Side-chain replacements in a minibinder against a Dyadobacter lipocalin-like protein

The target is a lipocalin-like domain-containing protein from Dyadobacter, possibly a single domain of it. The binding site combines a short helix, several cysteine-containing loops and neighboring strands. All structures and binding effects described here come from prediction, not measurement.

Target sequence: MKKTLFILTFLAFVQCRESRKVDPEPLPEIASIAGKWRVIAYSRASGDSLITDTVTTENAAFYVFRYDGVLVNENGYRPCCLPQNYFLNENFFEAKPLKPVESDPACQYVYCGGCPEMTLTTPTADNLLMETCKGTYTSLVREK

Starting binder, 77 residues: GKEVITQEEFDEIFEDAFSDGQRPPFPPPSEEELEEILKVFSKNALITEIEFEKDGKKEKWVHIEEGGQNFFIKLPQ

Modelled complex:
Amino acid sequence: MKKTLFILTFLAFVQCRESRKVDPEPLPEIASIAGKWRVIAYSRASGDSLITDTVTTENAAFYVFRYDGVLVNENGYRPCCLPQNYFLNENFFEAKPLKPVESDPACQYVYCGGCPEMTLTTPTADNLLMETCKGTYTSLVREK
Amino acid sequence: GKEVITQEEFDEIFEDAFSDGQRPPFPPPSEEELEEILKVFSKNALITEIEFEKDGKKEKWVHIEEGGQNFFIKLPQ
């Protein structure tokens, strides 16, 4: 009996040492984009044409939409020069952090050629099209 | 890459990239800080060192193009 109680106490202690938190379910308004995304192409308009540069998996950049809709990079920072609010499939969303987030300290040295809006379209459940400046597009796929 | 340009050429690039609201320049980053800053951008970012003369003095900047966006970092002279 005393040894069994000691084992249960040890298991409870091990469980308390796991500091990893599980995020809540995504907000309904942005559930379709929540998660990690890998850039596969950049496109820009040139006259009536669209010029597309494909991105290899080895050179991919990643973006994460948190459960609260906050956009972060792979390291959990807000990217420099991206707007905090966006249109998702024509619906405006204001991303208000429900857990702490910081801008990358590097952003203090950066002059931004910012565009006022970010527009997100989900052609499929696993494809994301991001327009950060008019006529410039980033194509992403959901990261497994 | 490295480009030597005129001040007028830089001003055109810079004005096209920014619509308003420039903040005062911070002190330029050290070389070690610059390396860390550049890790913030993807490996596909186009990075160009820009040099021009303003009021008889050299100015050095880094221009970064990523996803159709433009970013500028002032360097030590």

At the start, the binder's fourth strand pairs with the backbone of target Tyr111 and Gly113, and its Phe71 and Ile73 rest on target Val110. Binder Phe14, Phe18 and Trp61 gather around target Tyr111, while Pro29, Glu33 and Ile37 meet target Tyr109. Each variant is compared with the baseline, the best design so far.

1. Following Ala17Glu, the predicted complex is about as stable as before. In a binder loop, the alanine only grazes target Cys112, Gly113 and Gly114, and the glutamate grazes Gly114 alone. The new charge finds no partner at this edge of the interface, and the baseline stays.

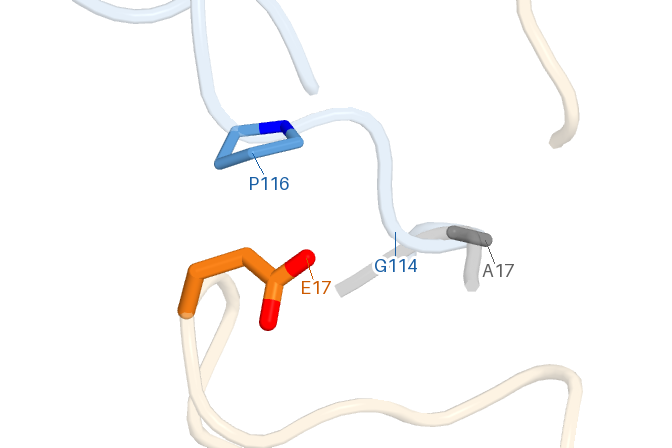
Ala17Glu near target Gly114 and Pro116, with the old binder laid onto the new pose; in close-ups the old side chain is gray, the new one orange and the target blue. Only one of the repeated predictions is pictured each time, with dashes for its possible hydrogen bonds; the text counts only contacts that most of the models share.

2. This variant carries Arg23Pro and Gly67Asn, and the computed verdict is neutral for binding. Binder loop position 23 brushes target Tyr111 with either side chain. In another loop, Asn67 turns the glycine's faint contacts into packing on target Tyr42 and a hydrogen bond to target Thr138. The pair shows no net benefit despite these contacts and is not kept.

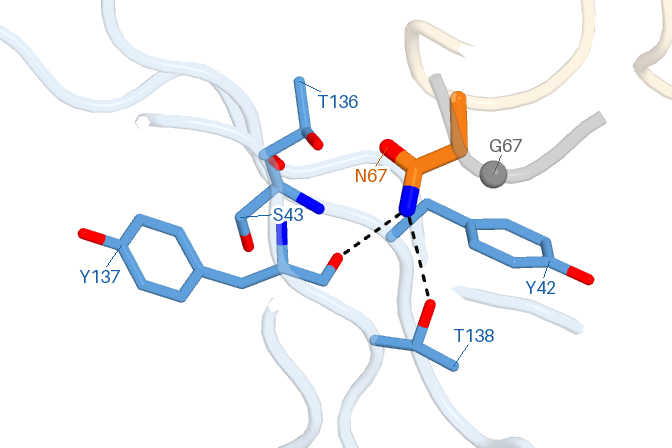
Gly67Asn with target Tyr42, Thr136 and Thr138.

3. The interaction between the target and the Phe26Leu variant is predicted to benefit greatly. The phenylalanine, in a binder loop, lies against target Gln108. Leucine instead packs on target Val110 and Tyr111, and its backbone hydrogen-bonds to Tyr111, although binder Phe18 loses its packing on that tyrosine. A smaller, more pliable hydrophobic side chain probably lets the loop settle closer. This variant becomes the baseline.

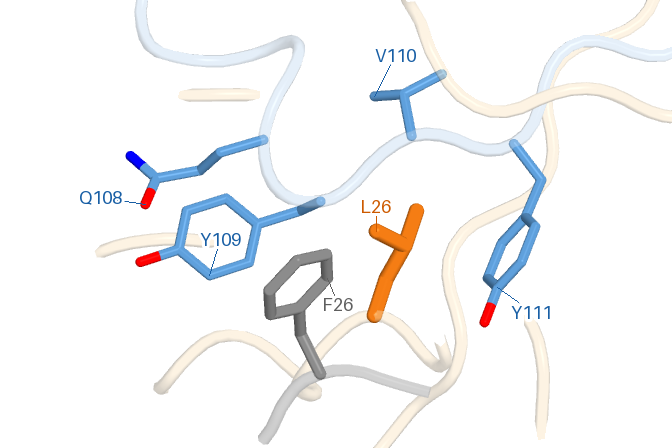
Phe26Leu with target Gln108, Tyr109, Val110 and Tyr111.

4. Predicted affinity after Leu26Lys and Glu66Leu stands level with the baseline. Lys26 retains the leucine's contacts, adds packing on target Gln108 and hydrogen-bonds to the backbone of target Cys107 and Val110. Its long carbon chain may stand in for leucine. On the binder's third strand, Leu66 packs on target Tyr42, which the glutamate only skims, while binder Phe71 loses target Cys80. Neither replacement is retained.

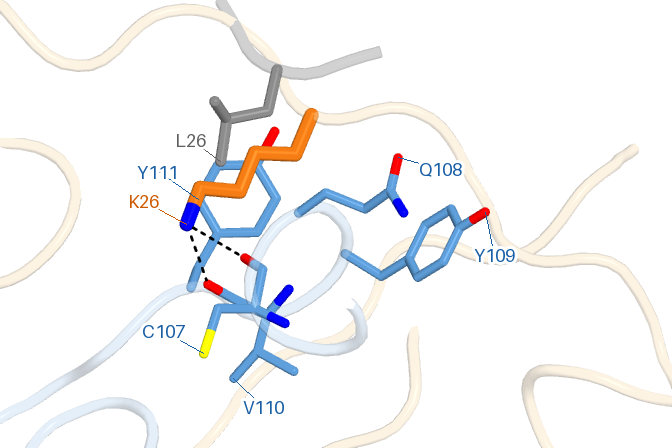
Leu26Lys with target Cys107, Gln108, Val110 and Tyr111.

5. Incorporating Leu26Asp and Gln69Ala is expected to reduce affinity sharply. No reliable bound arrangement emerges, so new contacts cannot be assigned. Aspartate puts a short, charged group where leucine covers target Val110 and Tyr111, and alanine removes most of a fourth-strand side chain that rests on target Leu82. Either could be responsible, and both are dropped.

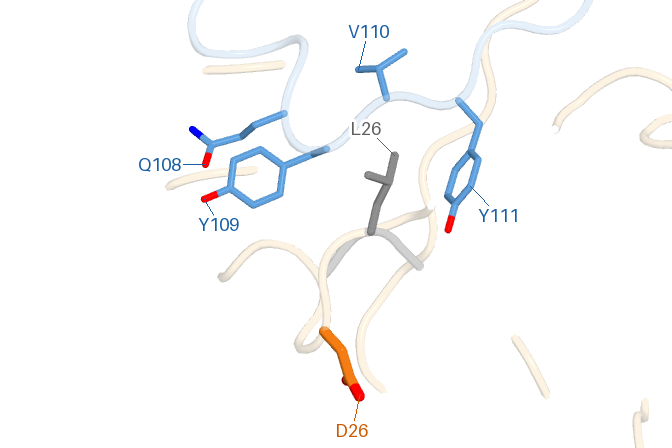
Leu26Asp laid onto the earlier design's pose, beside target Gln108, Tyr109, Val110 and Tyr111.

6. Following Lys43Leu, the modelled complex is less stable. Both side chains pack on target Asn59 from a binder loop. Elsewhere, binder Phe18 gains packing on target Tyr111 and Gly113, and binder Phe71 loses target Cys80. These changes offer no clear explanation, though lysine may suit a polar neighbor better than leucine does. Lys43 stays.

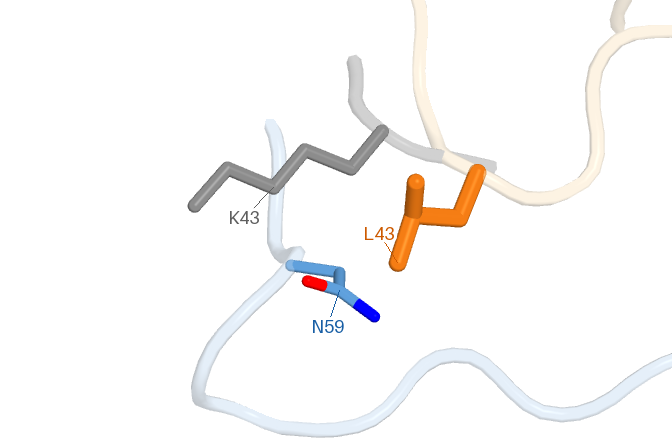
Lys43Leu with target Asn59.

7. For Phe18Ile with Gly68Gln, the computed verdict is destabilizing for binding. Binder loop residue 18 trades a backbone hydrogen bond with target Cys112 for packing on Tyr111 and Cys112. Gln68 packs on target Thr136, which the loop glycine hardly reaches. The binder shifts, its Ser19 and Gln22 forming hydrogen bonds to the backbone of target Gly114 and Cys112, respectively. The new contacts apparently fail to make up for the rearrangement, and the pair is discarded.

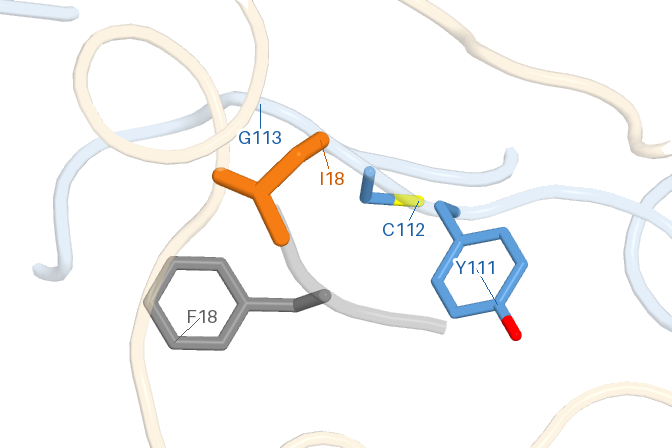
Phe18Ile with target Tyr111, Cys112 and Gly113, the old binder laid onto the new pose.

8. The interaction between the target and the Val40His variant is predicted to suffer. From the binder's second helix, valine packs on target Asp104 and Ala106, whereas histidine makes only glancing contact with Asp104. Binder Phe18 regains target Tyr111, and Phe71 loses target Cys80. The larger, more polar ring seems a poor fit for a patch that compact valine covers. Val40 stays.

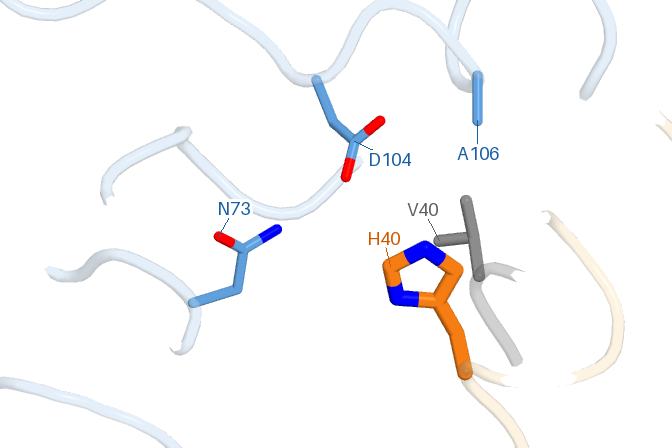
Val40His with target Asn73, Asp104 and Ala106.

9. Predicted affinity after Asn70Phe and Ile73Phe, both on the binder's fourth strand, stands far below the baseline. Phe70 keeps the backbone hydrogen bond with target Gly113 and extends its packing to Gly114, but Phe73 has only a light touch on target Val110, where isoleucine packs. The binder moves and gains some contacts, while its Pro29 and Glu33 lose target Tyr109 and its Ile37 loses target Ala106. The added bulk may pry the binder off the target's helix, though the two replacements cannot be separated. Neither is kept.

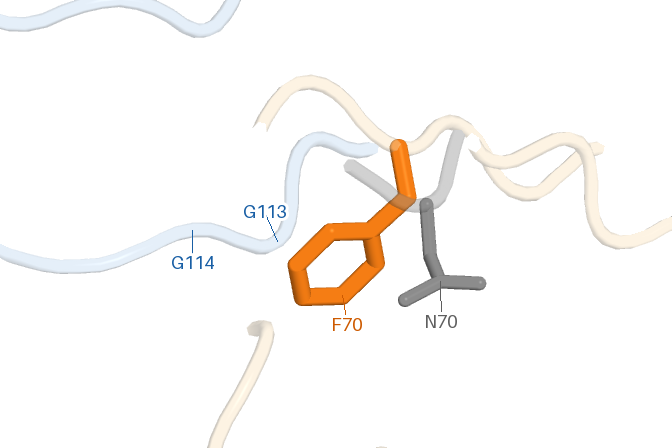
Asn70Phe with target Gly113 and Gly114.

10. Incorporating Glu33Gln is expected to leave affinity essentially unaltered. On the binder's second helix, glutamine preserves the hydrogen bond to target Tyr109, though not the glutamate's packing against it. This suggests that a hydrogen-bonding group is sufficient and the negative charge dispensable. The baseline keeps Glu33.

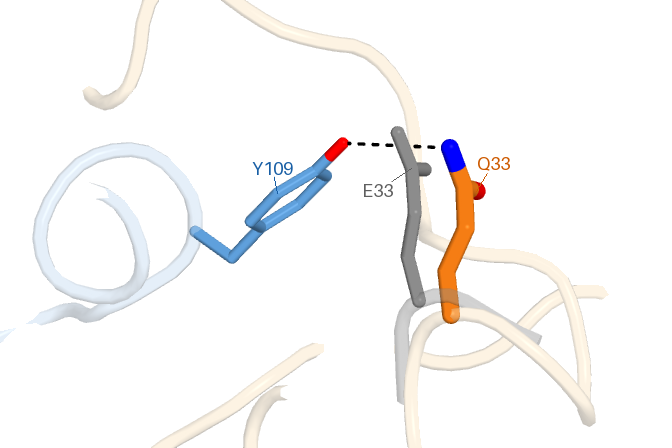
Glu33Gln with target Tyr109.

11. Following Leu26Pro, the predicted complex is much less stable. Proline packs on target Tyr109 and Tyr111 but gives up Val110 and the backbone hydrogen bond to Tyr111; binder Phe18 returns to that tyrosine. Proline has no backbone NH and restricts the chain, so it plausibly prevents a loop shape available to both leucine and lysine. Leu26 stays.

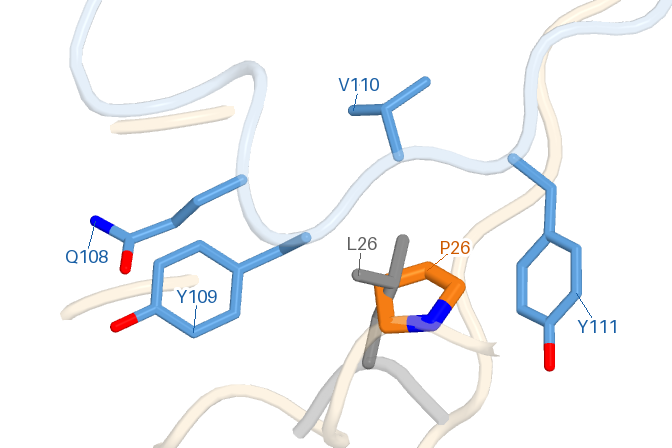
Leu26Pro with target Tyr109, Val110 and Tyr111.

12. For Ser19Lys with Ile37Met, the computed verdict is destabilizing. Binder loop position 19 has no lasting target contact in either form. On the second helix, Met37 packs on target Ala106 and Tyr109 just as isoleucine does. Again binder Phe18 gains target Tyr111 and Phe71 loses target Cys80. Flexible methionine might fit less snugly, but the contacts do not establish a cause. Both replacements are dropped.

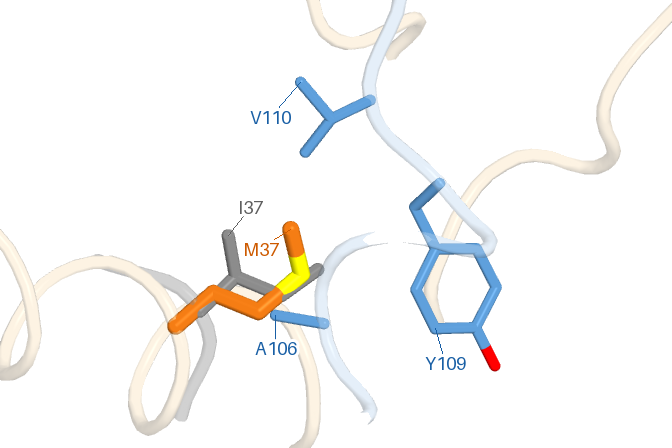
Ile37Met with target Ala106, Tyr109 and Val110.

13. The interaction between the target and the Ile73Asp variant is predicted to suffer severely. Isoleucine packs on target Val110 from the binder's fourth strand, and with aspartate no dependable placement of the binder is found. Burying a carboxylate against valine is costly, and aspartate also favors strands less than isoleucine does. This single replacement points to a need for hydrophobic packing here, and Ile73 stays.

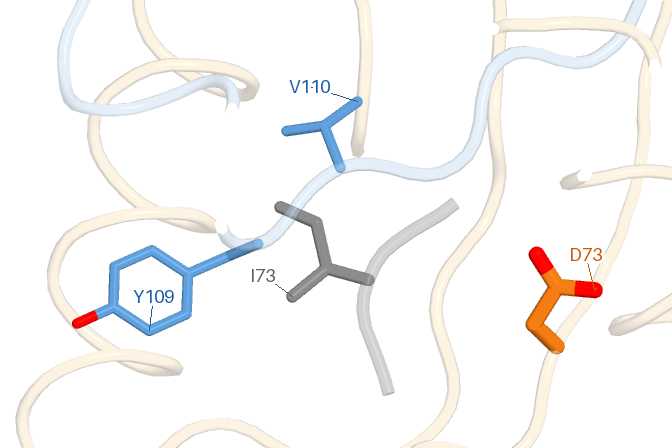
Ile73Asp laid onto the earlier design's pose, beside target Tyr109 and Val110.

14. Predicted affinity after Phe18Lys and Ile50Leu stands above the baseline. Lys18 preserves the loop's backbone hydrogen bond with target Cys112, while position 50, on the binder's second strand, makes no persistent target contact before or after. Binder Asp20 now packs on target Cys80 and Cys81 and hydrogen-bonds to the Cys81 backbone. Replacing the aromatic ring may let this loop reposition, but an indirect effect of Leu50 is also possible. Both enter the new baseline.

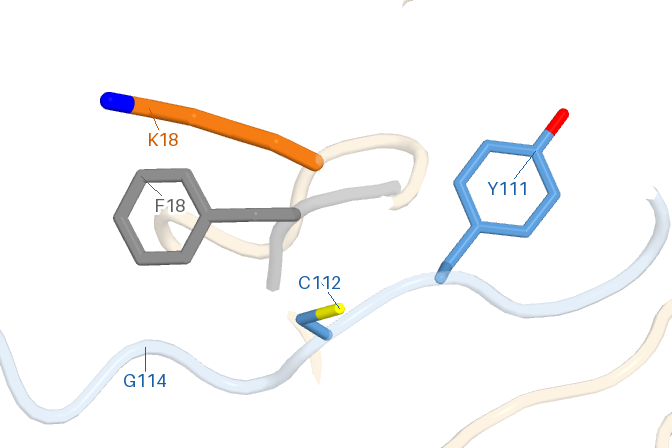
Phe18Lys with target Tyr111, Cys112 and Gly114.

15. Incorporating Pro29Thr and Gly68Leu is expected to reduce affinity greatly. Thr29 loses the loop proline's packing on target Tyr109. Leu68 spreads across target Tyr42, Met130, Thr132 and Thr136 through Thr138, far beyond the glycine's reach. The binder shifts, and its Lys18 and Asp20 lose their hydrogen bonds to target Cys112 and Cys81. The broad new patch may come at the expense of the existing fit, or losing proline may be the main cost. Neither replacement is kept.

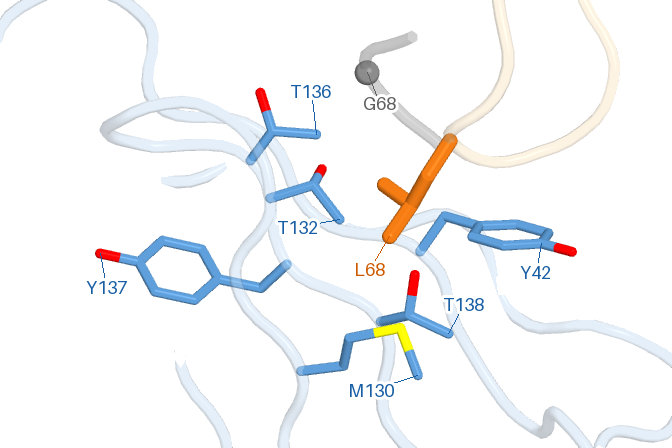
Gly68Leu with target Tyr42, Met130, Thr132, Thr136, Tyr137 and Thr138.

16. Following Phe14Glu, the modelled complex is less stable. From the binder's first helix, glutamate still packs on target Tyr111 and adds a hydrogen bond to it. Binder Ala17 and Gln22 gain contacts with target Tyr111 and Cys112, respectively, while the Lys18 and Asp20 hydrogen bonds lost in the previous variant disappear here too. A polar bond is probably a poor exchange for ring-to-ring packing. Phe14 stays.

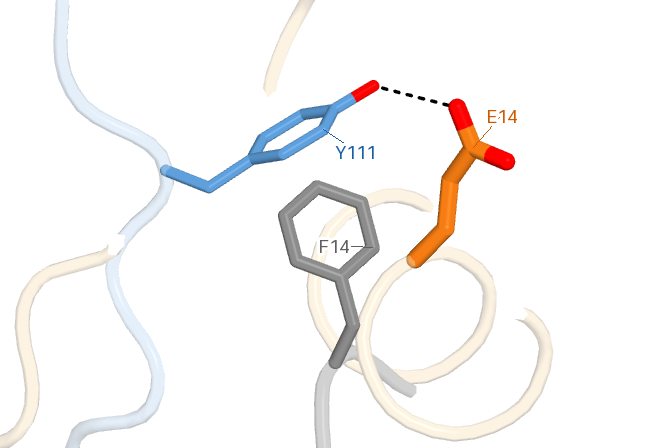
Phe14Glu with target Tyr111, the old binder laid onto the new pose.

17. For Val4Lys, the computed verdict is neutral. This position on the binder's first strand makes no sustained contact with the target as either valine or lysine, which is consistent with its tolerating a charge. The baseline is unchanged.

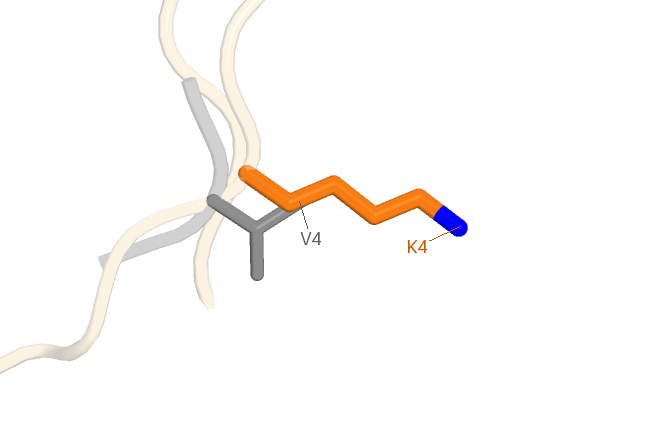
Val4Lys, with no target residue close enough to be drawn.

18. The interaction between the target and the variant combining Val4Lys and Ser19Lys is predicted to be essentially unaffected. Lys4 remains out of contact, and Lys19 gives up the serine's faint touch on target Val110 and Tyr111. Binder Lys18 and Asp20 lose their hydrogen bonds to target Cys112 and Cys81 without evident cost, so those bonds alone are unlikely to explain variants 14 to 16. The tolerance of Lys19 also casts suspicion on Met37 in variant 12, although the baseline differs. The pair is not retained.

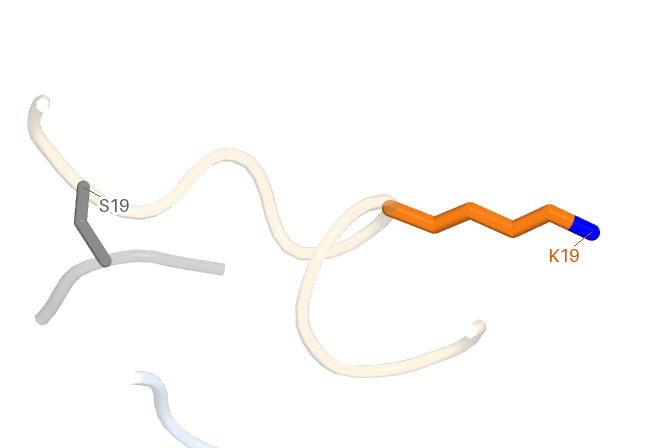
Ser19Lys, with the old binder laid onto the new pose and no target residue close enough to be drawn.

19. Predicted affinity after Pro29Val stands far below the baseline. Valine still packs on target Tyr109. Binder Leu26 recovers its contacts with target Val110 and Tyr111, absent from the current baseline, while Lys18 and Asp20 again lose their hydrogen bonds. The contacts alone do not account for so large a drop. Since threonine here also accompanies a large drop, proline may matter by holding the loop in shape. Pro29 stays.

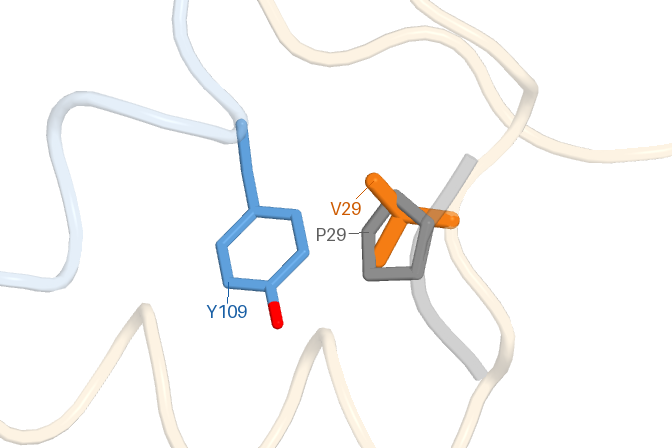
Pro29Val with target Tyr109.

The best design overall is variant 14, which carries Phe26Leu, Phe18Lys and Ile50Leu. It is predicted to bind far better than the starting design, and its interface is modelled with confidence.

Final binder: GKEVITQEEFDEIFEDAKSDGQRPPLPPPSEEELEEILKVFSKNALITELEFEKDGKKEKWVHIEEGGQNFFIKLPQ

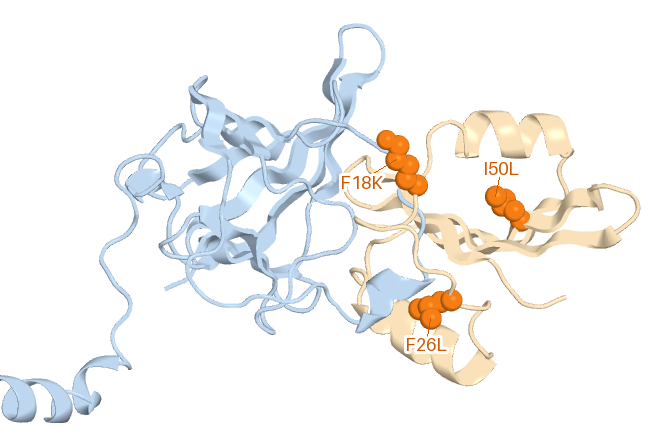
The whole final complex, with the target in pale blue, the binder in pale orange and side chains that differ from the start as orange spheres.

The predictions favor a binder that grips the target from Ala106 to Gly113 with backbone pairing and closely fitted hydrophobic side chains. On the fourth strand, binder Asn70 and Phe72 pair with target Gly113 and Tyr111, Phe71 covers target Cys80, Cys81 and Val110, and position 73 favors a branched hydrophobic residue such as isoleucine. Target Tyr111, also met by binder Trp61, prefers phenylalanine to glutamate at binder position 14. Around target Tyr109 and Ala106, the favored binder residues are proline at 29, a hydrogen-bonding glutamate or glutamine at 33, compact valine at 40 and probably isoleucine at 37.

At binder position 26, leucine gives the largest predicted gain, and lysine appears tolerated. Leu26 rests on target Gln108 and Tyr109 in the final model, so its flexibility and size may count for more than any one contact. Lysine is favored over leucine at binder position 43, beside target Asn59, while Lys18 is supported only together with Leu50.

The predictions argue against aspartate at binder position 73, proline or phenylalanine at 26, histidine at 40 and replacement of Pro29. With less certainty, because they appear only in pairs, they also disfavor aspartate at 26, alanine at 69, aromatic rings at 70 and 73, and larger side chains in place of Gly68. Extra contacts toward target Tyr42 and Thr138 bring no net predicted gain in any variant that makes them.